Side-chain swaps in a minibinder against a KH domain protein

The starting design is a 72-residue helical minibinder that lays its second and third helices against a KH domain protein from Candidatus Micrarchaeota. All structures and binding effects here are computed predictions, and none has been measured at the bench.

Target sequence: MTEFVKIPIERIKVFVGKDGSTKKKLEKKCNVEFNIDSDGDVELIGDPADIFFARDIVKAIGRGFTPEEALRLLEHDYGLYIIPLKDYAHSEKAITRLKGRVIGEKGKIKYNIEEATDSLISIYGNTIAIIAKIDTMEYAKEAIGMLIDGARHTSVLGYLAKTKREIWEARLKGHN

Starting binder sequence: DMEEEIEELLREIYEIGDEELLEEFFDFIEIYEALQEYLEKNGVDDKLRRRIARRMRFRLAEFRDRIERKKQ

Co-folded model of the target and the binder:
Amino acid sequence: MTEFVKIPIERIKVFVGKDGSTKKKLEKKCNVEFNIDSDGDVELIGDPADIFFARDIVKAIGRGFTPEEALRLLEHDYGLYIIPLKDYAHSEKAITRLKGRVIGEKGKIKYNIEEATDSLISIYGNTIAIIAKIDTMEYAKEAIGMLIDGARHTSVLGYLAKTKREIWEARLKGHN
Amino acid sequence: DMEEEIEELLREIYEIGDEELLEEFFDFIEIYEALQEYLEKNGVDDKLRRRIARRMRFRLAEFRDRIERKKQ
């Protein structure tokens, strides 16, 4: 089976790595052959099941995740969720403001969301992307949604404190 | 039924008229169909089958979120 995923030209070097070493590592981990051109078109060749998981990894790298972060998507029950900021804002300046709200001062809000929800968040171009366990993805989505809607940081932090407690309680009940 | 949900979402995307979203959903349908054929022809263990199904439903939910945001 062959599939195509486009990534930004600026992400080609991250995907390929020095002397192609990153691409080779990704091919081995995903059990897929990757061919990428100078326009950022990534060809995936392999079995449909392997391509299905590898496609998310290529997309994640395109949305600003490191290859190491993106490889989390091979782990059990992880998913990638992409929030197009153009759905919420219609100017570059407005998009930049939304990105700033999710990052927070010195990256503190982004860090608090990631820590509370055990997620990885990438803010790149016109998207906010989340890598998290499917079971906890909604908590990260809600926190980001609150920030996009203009909620105060203290409200978001209170929500995250509650969320963190709920996730820990679920883990103690034997949900691996 | 996942096929029913795919058909429903496709109709909603056509009503929205967003060509980029439509192209993305057709890419998803192509992968879905290839996976179904592959899983039918190959004896894949139940754990992998359930993992694929869960990830697939998650992607459908993501498309539903995008549709709802465009509808307002």
């Amino acid at each position: 089976m062959t599939e195509f995923v486009k990534i930004p030209i600026e992400r080609i070097k991250v995907f390929v790595g020095k002397d192609g070493s990153t691409k080779k590592k990704l091919e081995k981990k995903c059990n897929v052959e990757f061919n990428i051109d100078s326009d950022g078109d990534v060809e995936l060749i392999g079995d449909p099941a392997d391509i299905f998981f590898a496609r998310d990894i290529v997309k994640a790298i395109g949305r600003g995740f490191t290859p190491e972060e993106a490889l989390r998507l091979l782990e059990h029950d992880y998913g990638l969720y992409i929030i197009p900021l153009k759905d919420y804002a219609h100017s570059e300046k407005a998009i930049t403001r939304l990105k700033g709200r999710v990052i927070g001062e010195k990256g503190k809000i982004k860090y608090n969301i990631e820590e509370a929800t055990d997620s990885l968040i990438s803010i790149y171009g016109n998207t906010i992307a989340i890598i998290a366990k499917i079971d906890t993805m909604e908590y990260a989505k809600e926190a980001i949604g609150m920030l996009i809607d203009g909620a105060r940081h203290t409200s978001v932090l209170g929500y995250l404190a509650k969320t963190k407690r709920e996730i820990w309680e679920a883990r103690l009940k034997g949900h691996n | 039924d996942m096929e029913e949900e795919i058909e429903e979402l496709l109709r909603e995307i056509y009503e929205i008229g967003d060509e980029e979203l439509l192209e993305e959903f057709f890419d998803f349908i192509e992968i879905y169909e290839a996976l179904q054929e592959y899983l039918e022809k190959n004896g894949v263990d139940d754990k992998l089958r359930r993992r694929i199904a869960r990830r697939m439903r998650f992607r459908l939910a993501e498309f539903r979120d995008r549709i709802e945001r465009k509808k307002q």

From helix 2, the binder's Ile31, Ala34, Leu35 and Tyr38 cover a largely nonpolar patch around target Pro48, Ala49 and Phe52. Helix 3 joins in with Ile52 and Met56, then crosses the target strand running from Tyr78 to Ile82 with Phe58 and Glu62. At its far end, binder Arg69 and Lys70 both pair with target Asp87.

Predicted affinity after p.Ala34Leu, p.Tyr38Leu and p.Glu62Ile stands far below that of the starting design, which remains the current lead. In the start, Ala34 sits against target Met1 and Pro48, Tyr38 covers target Asp47 through Ala49, and Glu62 hydrogen-bonds to the backbone of target Ile82. The mutant cannot be placed reliably, so its contacts are unknown. Crowding at 34, a missing ring at 38 or lost polarity at 62 could each be responsible.

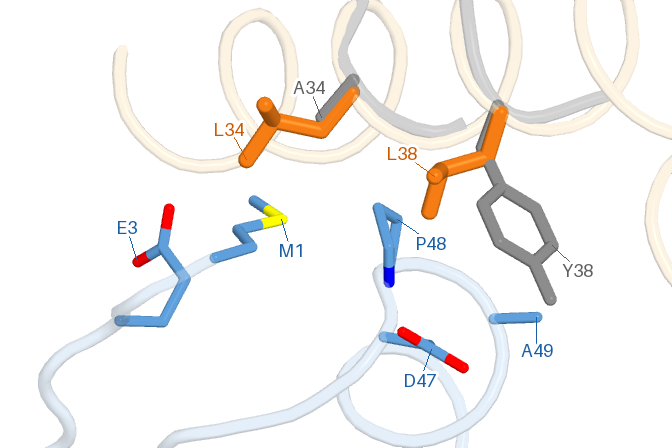
The p.Tyr38Leu and p.Ala34Leu swaps overlaid on the earlier pose near target Met1, Asp47, Pro48 and Ala49, with old side chains gray, new ones orange and target residues blue. Here and below, any dashes link polar atoms that lie close in one sampled model; only those that persist from model to model count as bonds in the text.

With p.Glu62Gln, computed binding comes out stronger than for the current lead. Glutamine keeps the contact with target Tyr81 and the hydrogen bond to the Ile82 backbone, and also bonds to the backbone of target Leu80. An amide both donates and accepts hydrogen bonds, which probably suits this exposed strand better than a carboxylate does. Some packing is lost elsewhere, but the swap is carried forward.

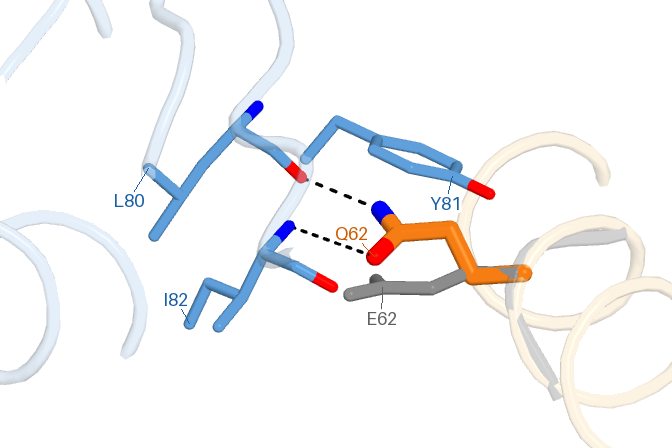
The p.Glu62Gln swap beside target Leu80, Tyr81 and Ile82.

With p.Lys70Leu, the prediction is that the binder may well hold the target more avidly. The lysine's salt bridge to target Asp87 gives way to a glancing leucine contact. Meanwhile binder Arg69 regains the bridge to Asp87 it had at the start, and Ile31 returns to target Glu3. Removing a neighbouring positive charge may help Arg69 settle, and leucine also favours a helix. Leu70 is kept.

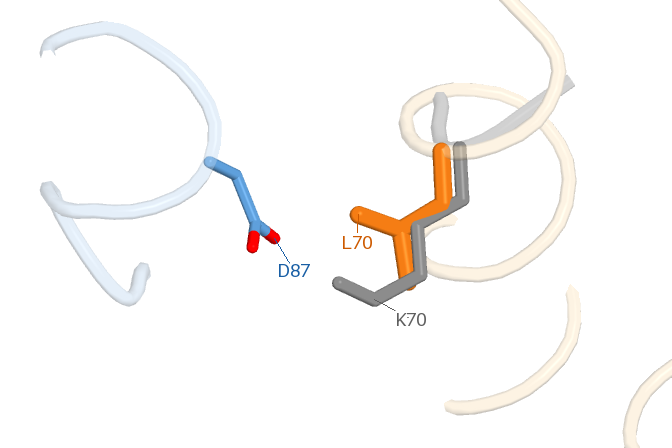
The p.Lys70Leu swap next to target Asp87.

Under p.Arg69Asn, interaction with the target is expected to be disfavoured relative to the current lead. Arginine bridges to target Asp87 and hydrogen-bonds to Tyr88, whereas asparagine merely rests against Tyr88. The shorter side chain seems unable to reach the same polar partners, and Arg69 stays.

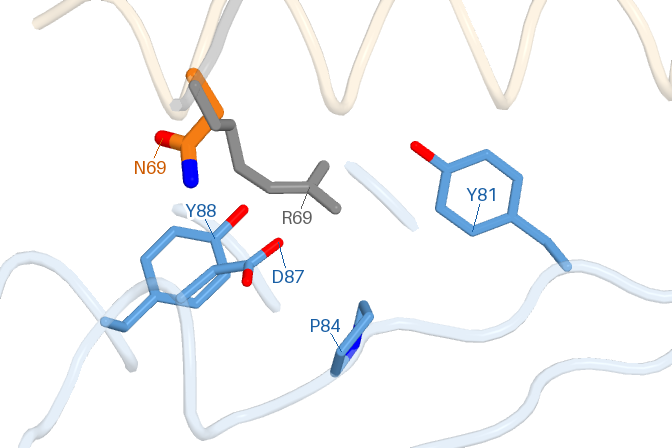
The p.Arg69Asn swap with target Tyr81, Pro84, Asp87 and Tyr88.

For the p.Ile31Gln mutant, the modelled interface binds about as well as the current lead's. Isoleucine lies against target Glu3 and Arg55, while glutamine hydrogen-bonds to Glu3 and touches target Phe52. It looks like an even trade of packing for a polar contact, and the swap is not adopted.

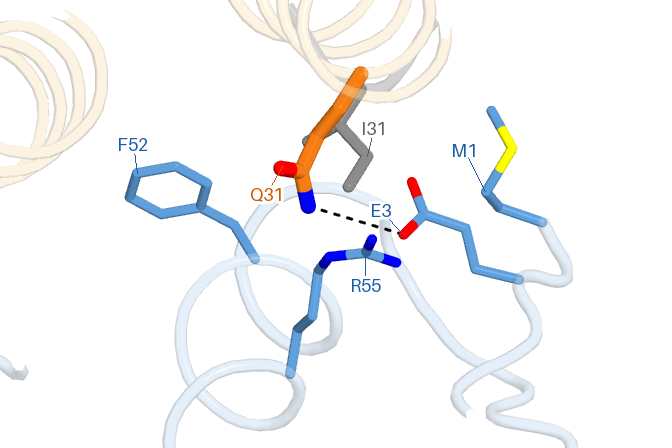
The p.Ile31Gln swap among target Met1, Glu3, Phe52 and Arg55.

Let's talk about p.Leu35Val, p.Leu48Met and p.Ile52Val. Together they leave predicted binding about where the current lead has it. Val35 keeps target Pro48 and Phe52 but loses Ala49, and Val52 keeps target Phe53 but loses Phe52. Met48 only grazes target Phe53, as the leucine did, along with Ala49. The patch appears to tolerate some trimming, perhaps helped by a new hydrogen bond from binder Tyr38 to target Asp47. None of these swaps is kept.

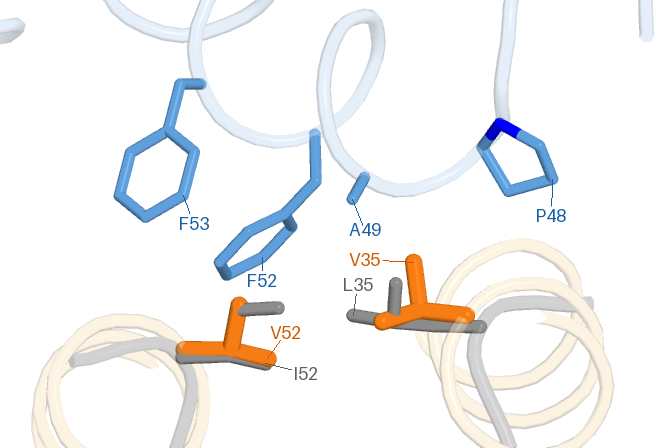
The p.Leu35Val and p.Ile52Val swaps over target Pro48, Ala49, Phe52 and Phe53.

Computed affinity after p.Leu35Arg stands below that of the current lead. Arginine forms a salt bridge with target Glu3, hydrogen-bonds to the Pro48 backbone and still touches Phe52. However, leucine's packing against target Pro48 and Ala49 is gone, and binder Ile31 and Ala34 lose target Glu3 and Met1, respectively. The new bonds probably fail to repay the cost of putting a charge on a nonpolar patch, and the mutant is dropped.

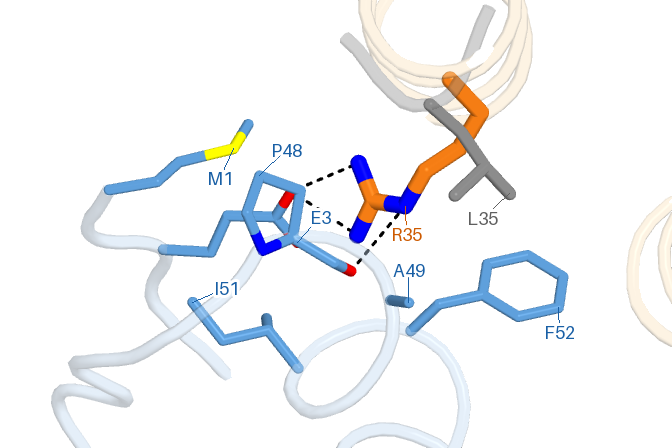
The p.Leu35Arg swap with target Glu3, Pro48, Ala49 and Phe52.

With p.Phe58Leu, predicted binding comes out about equal to the current lead. The ring spans target Gly79, Leu80, Tyr81, Ile134 and Met137, while leucine reaches only Gly79 and Met137, so much of the ring's coverage seems dispensable. Binder Arg69 also trades its polar bonds for simple contact with target Asp87, suggesting that its salt bridge is not essential. The lead is unchanged.

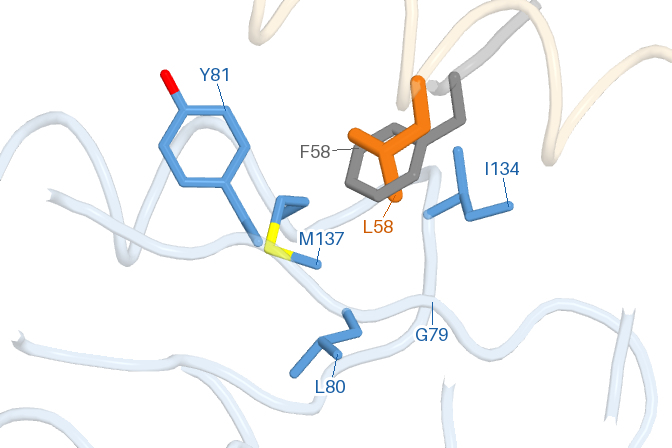
The p.Phe58Leu swap amid target Gly79, Leu80, Tyr81, Ile134 and Met137.

With p.Leu35Met, p.Arg55Val and p.Phe58Leu, the binder is predicted to bind more avidly than the current lead. Met35 keeps target Pro48 and Phe52 while losing Ala49, and Leu58 again meets target Gly79 and Met137. The binder's Arg55 had a salt bridge to target Asp56, hydrogen bonds to the Leu73 and Tyr78 backbones, and contacts with Phe52, Phe53 and Gly79. Valine retains only target Phe52.

Neighbours take up some of the slack, as binder Arg51 now bonds to the target Leu73 backbone and Leu48 settles against target Phe53. It may be cheaper to bury valine than to strip water from an arginine surrounded by other arginines. Still, Leu58 alone was neutral and the other swaps are not tested singly, so the credit belongs to the set. All three enter the current lead.

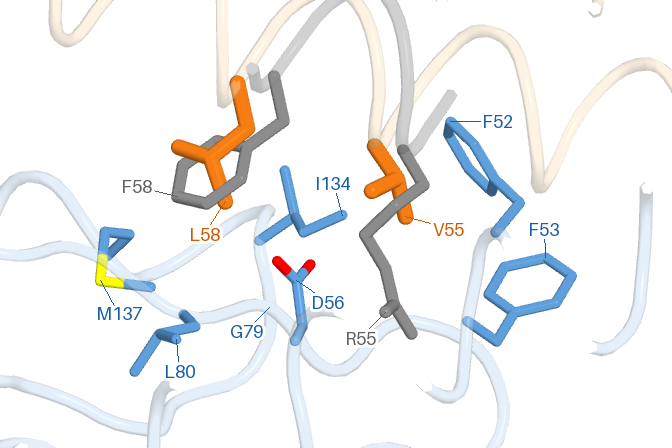
The p.Arg55Val and p.Phe58Leu swaps facing target Phe52, Phe53, Asp56, Gly79 and Met137.

Under p.Met35Tyr, p.Leu48Phe and p.Gln62Ala, the interaction is predicted to be disfavoured. Both rings add contacts: Tyr35 reaches target Met1 and bonds to the Pro48 and Phe52 backbones, and Phe48 touches target Ala49 as well as Phe53. Ala62 stays against target Tyr81 but gives up glutamine's hydrogen bonds to the strand. That loss is a plausible cause, though crowding by the rings could also contribute. The current lead stands.

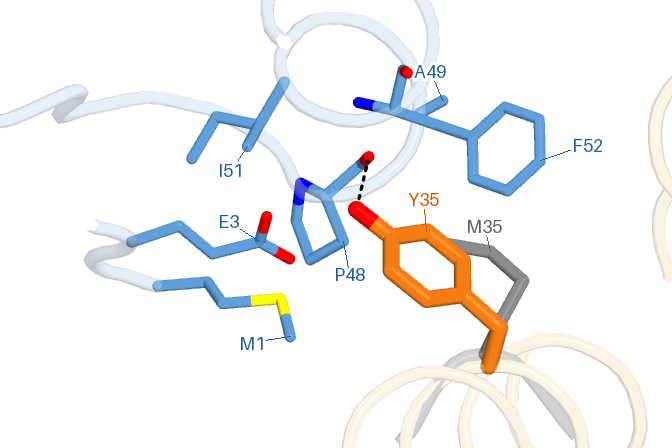
The p.Met35Tyr swap near target Met1, Pro48 and Phe52.

For p.Ile31Gln, now made in the newer background, the computed interface binds much like the current lead's. Isoleucine touches target Glu3, Phe52 and Arg55, whereas glutamine concentrates on the target's Arg55 and hydrogen-bonds to it. Polar and nonpolar contacts again seem interchangeable here, and Ile31 remains.

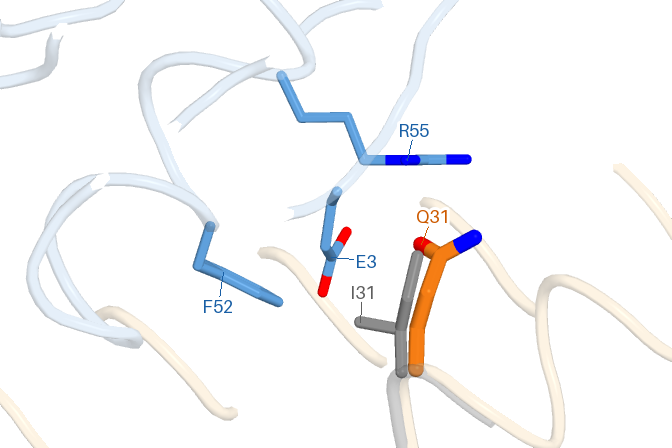
The p.Ile31Gln swap beside target Glu3, Phe52 and Arg55.

Consider p.Glu30Arg. It makes little difference to predicted binding. The glutamate has no persistent partner in the current lead, and arginine gains a salt bridge to target Glu3 but also approaches the target's positive Arg55. Attraction and repulsion may cancel, and new salt bridges elsewhere bring no evident benefit. The swap is left behind.

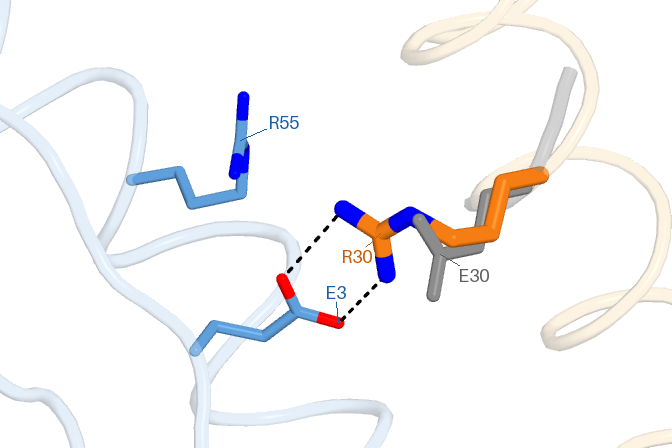
The p.Glu30Arg swap with target Glu3 and Arg55.

Modelled affinity after p.Asp27Gln stands roughly level with that of the current lead. Aspartate makes no lasting contact, while glutamine hydrogen-bonds to target Arg55. A bond at the rim, competing with water, is probably worth little, and Asp27 stays.

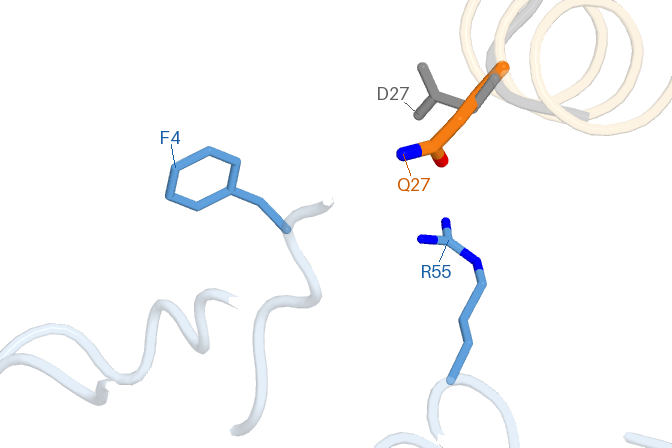
The p.Asp27Gln swap near target Phe4 and Arg55.

With p.Leu58Gln, predicted binding comes out weaker than for the current lead. Glutamine gains a hydrogen bond to the target Leu80 backbone but loses leucine's contacts with target Gly79 and Met137. Since phenylalanine and leucine fare alike, this site appears to care more about nonpolar character than size. Leu58 is retained.

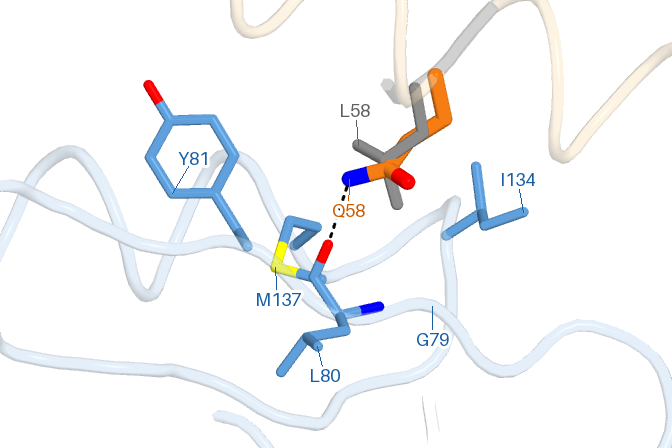
The p.Leu58Gln swap among target Gly79, Leu80 and Met137.

With p.Met56Leu, the binder is expected to hold the target about as well as before. Either side chain leans on target Phe52, so one hydrophobic residue apparently substitutes for the other. The current lead keeps Met56.

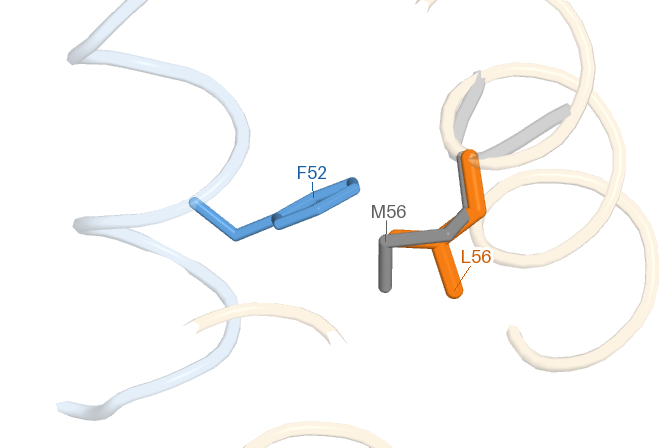
The p.Met56Leu swap against target Phe52.

Under p.Lys47Glu, p.Arg59Ser and p.Arg69Ala, the modelled interaction is disfavoured. Glu47 touches target His76 just as lysine did. Ser59 loses the arginine's salt bridge to target Asp56, along with its packing and backbone hydrogen bond at target Phe52. Ala69 keeps target Tyr88 but no longer reaches Asp87. The earlier asparagine mutant makes position 69 a suspect, though the losses at 59 may matter too. The set is discarded.

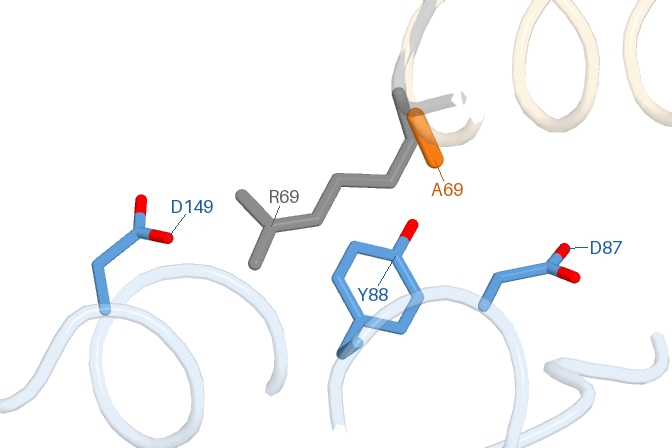
The p.Arg69Ala swap with target Asp87, Tyr88 and Asp149.

For the mutant combining p.Arg51Ala, p.Arg54Lys and p.Arg59Met, the interface is predicted to bind far worse than the current lead's. In the lead, Arg51 lies against target Phe53 and His76 and bonds to the Leu73 and Leu74 backbones. Binder Arg54 bridges to target Asp77 and Asp135, and Arg59 to target Asp56. No dependable binding geometry emerges for the mutant, so the new contacts cannot be read. These arginines probably anchor helix 3, but their individual shares are unresolved. All three stay.

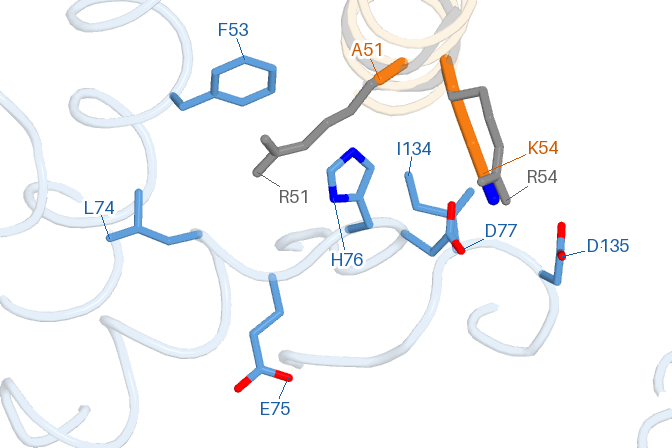
The p.Arg51Ala and p.Arg54Lys swaps overlaid on the earlier pose near target Phe53, Leu74, His76, Asp77 and Asp135.

The best design overall carries p.Leu35Met, p.Arg55Val, p.Phe58Leu, p.Glu62Gln and p.Lys70Leu. It is predicted to bind far better than the start, and its interface is modelled with confidence.

Final binder sequence: DMEEEIEELLREIYEIGDEELLEEFFDFIEIYEAMQEYLEKNGVDDKLRRRIARVMRLRLAQFRDRIERLKQ

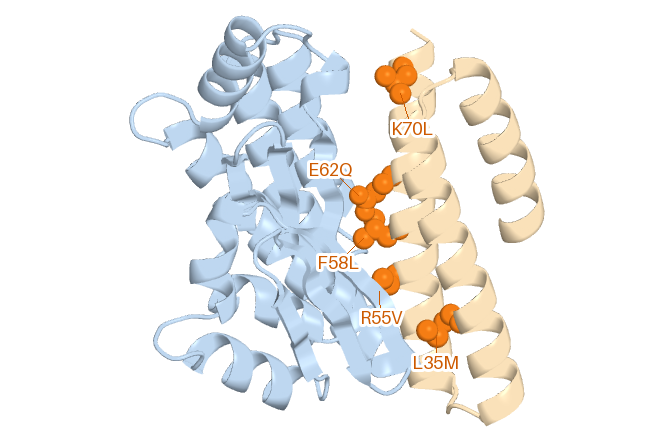
The whole final complex, with the target pale blue, the binder pale orange and side chains that differ from the start as orange spheres.

What the predictions favour against this target is a nonpolar centre with well-placed polar anchors around it. Binder positions 35, 48, 52, 55 and 56 cover target Pro48, Phe52 and Phe53 with moderately sized hydrophobic side chains, flanked by Tyr38. Position 58 wants leucine or phenylalanine over target Gly79 and Met137. Glutamine at 62 suits the backbone of target Leu80 and Ile82, and a long arginine at 69 reaches target Asp87 and Tyr88, with leucine preferred to lysine at 70. Arginines at binder positions 51, 54 and 59 appear worth keeping for the target's backbone and aspartates, although that evidence, like the case for Tyr38 and Val55, comes from combined swaps.

The predictions argue against arginine at 35, glutamine at 58, a short side chain at 69, and replacing the anchoring arginines together. Added polar contacts at binder positions 27, 30 and 31 are tolerated but bring no computed gain, and a new hydrogen bond or salt bridge is a poor bargain when it costs nonpolar packing at 35 or 58.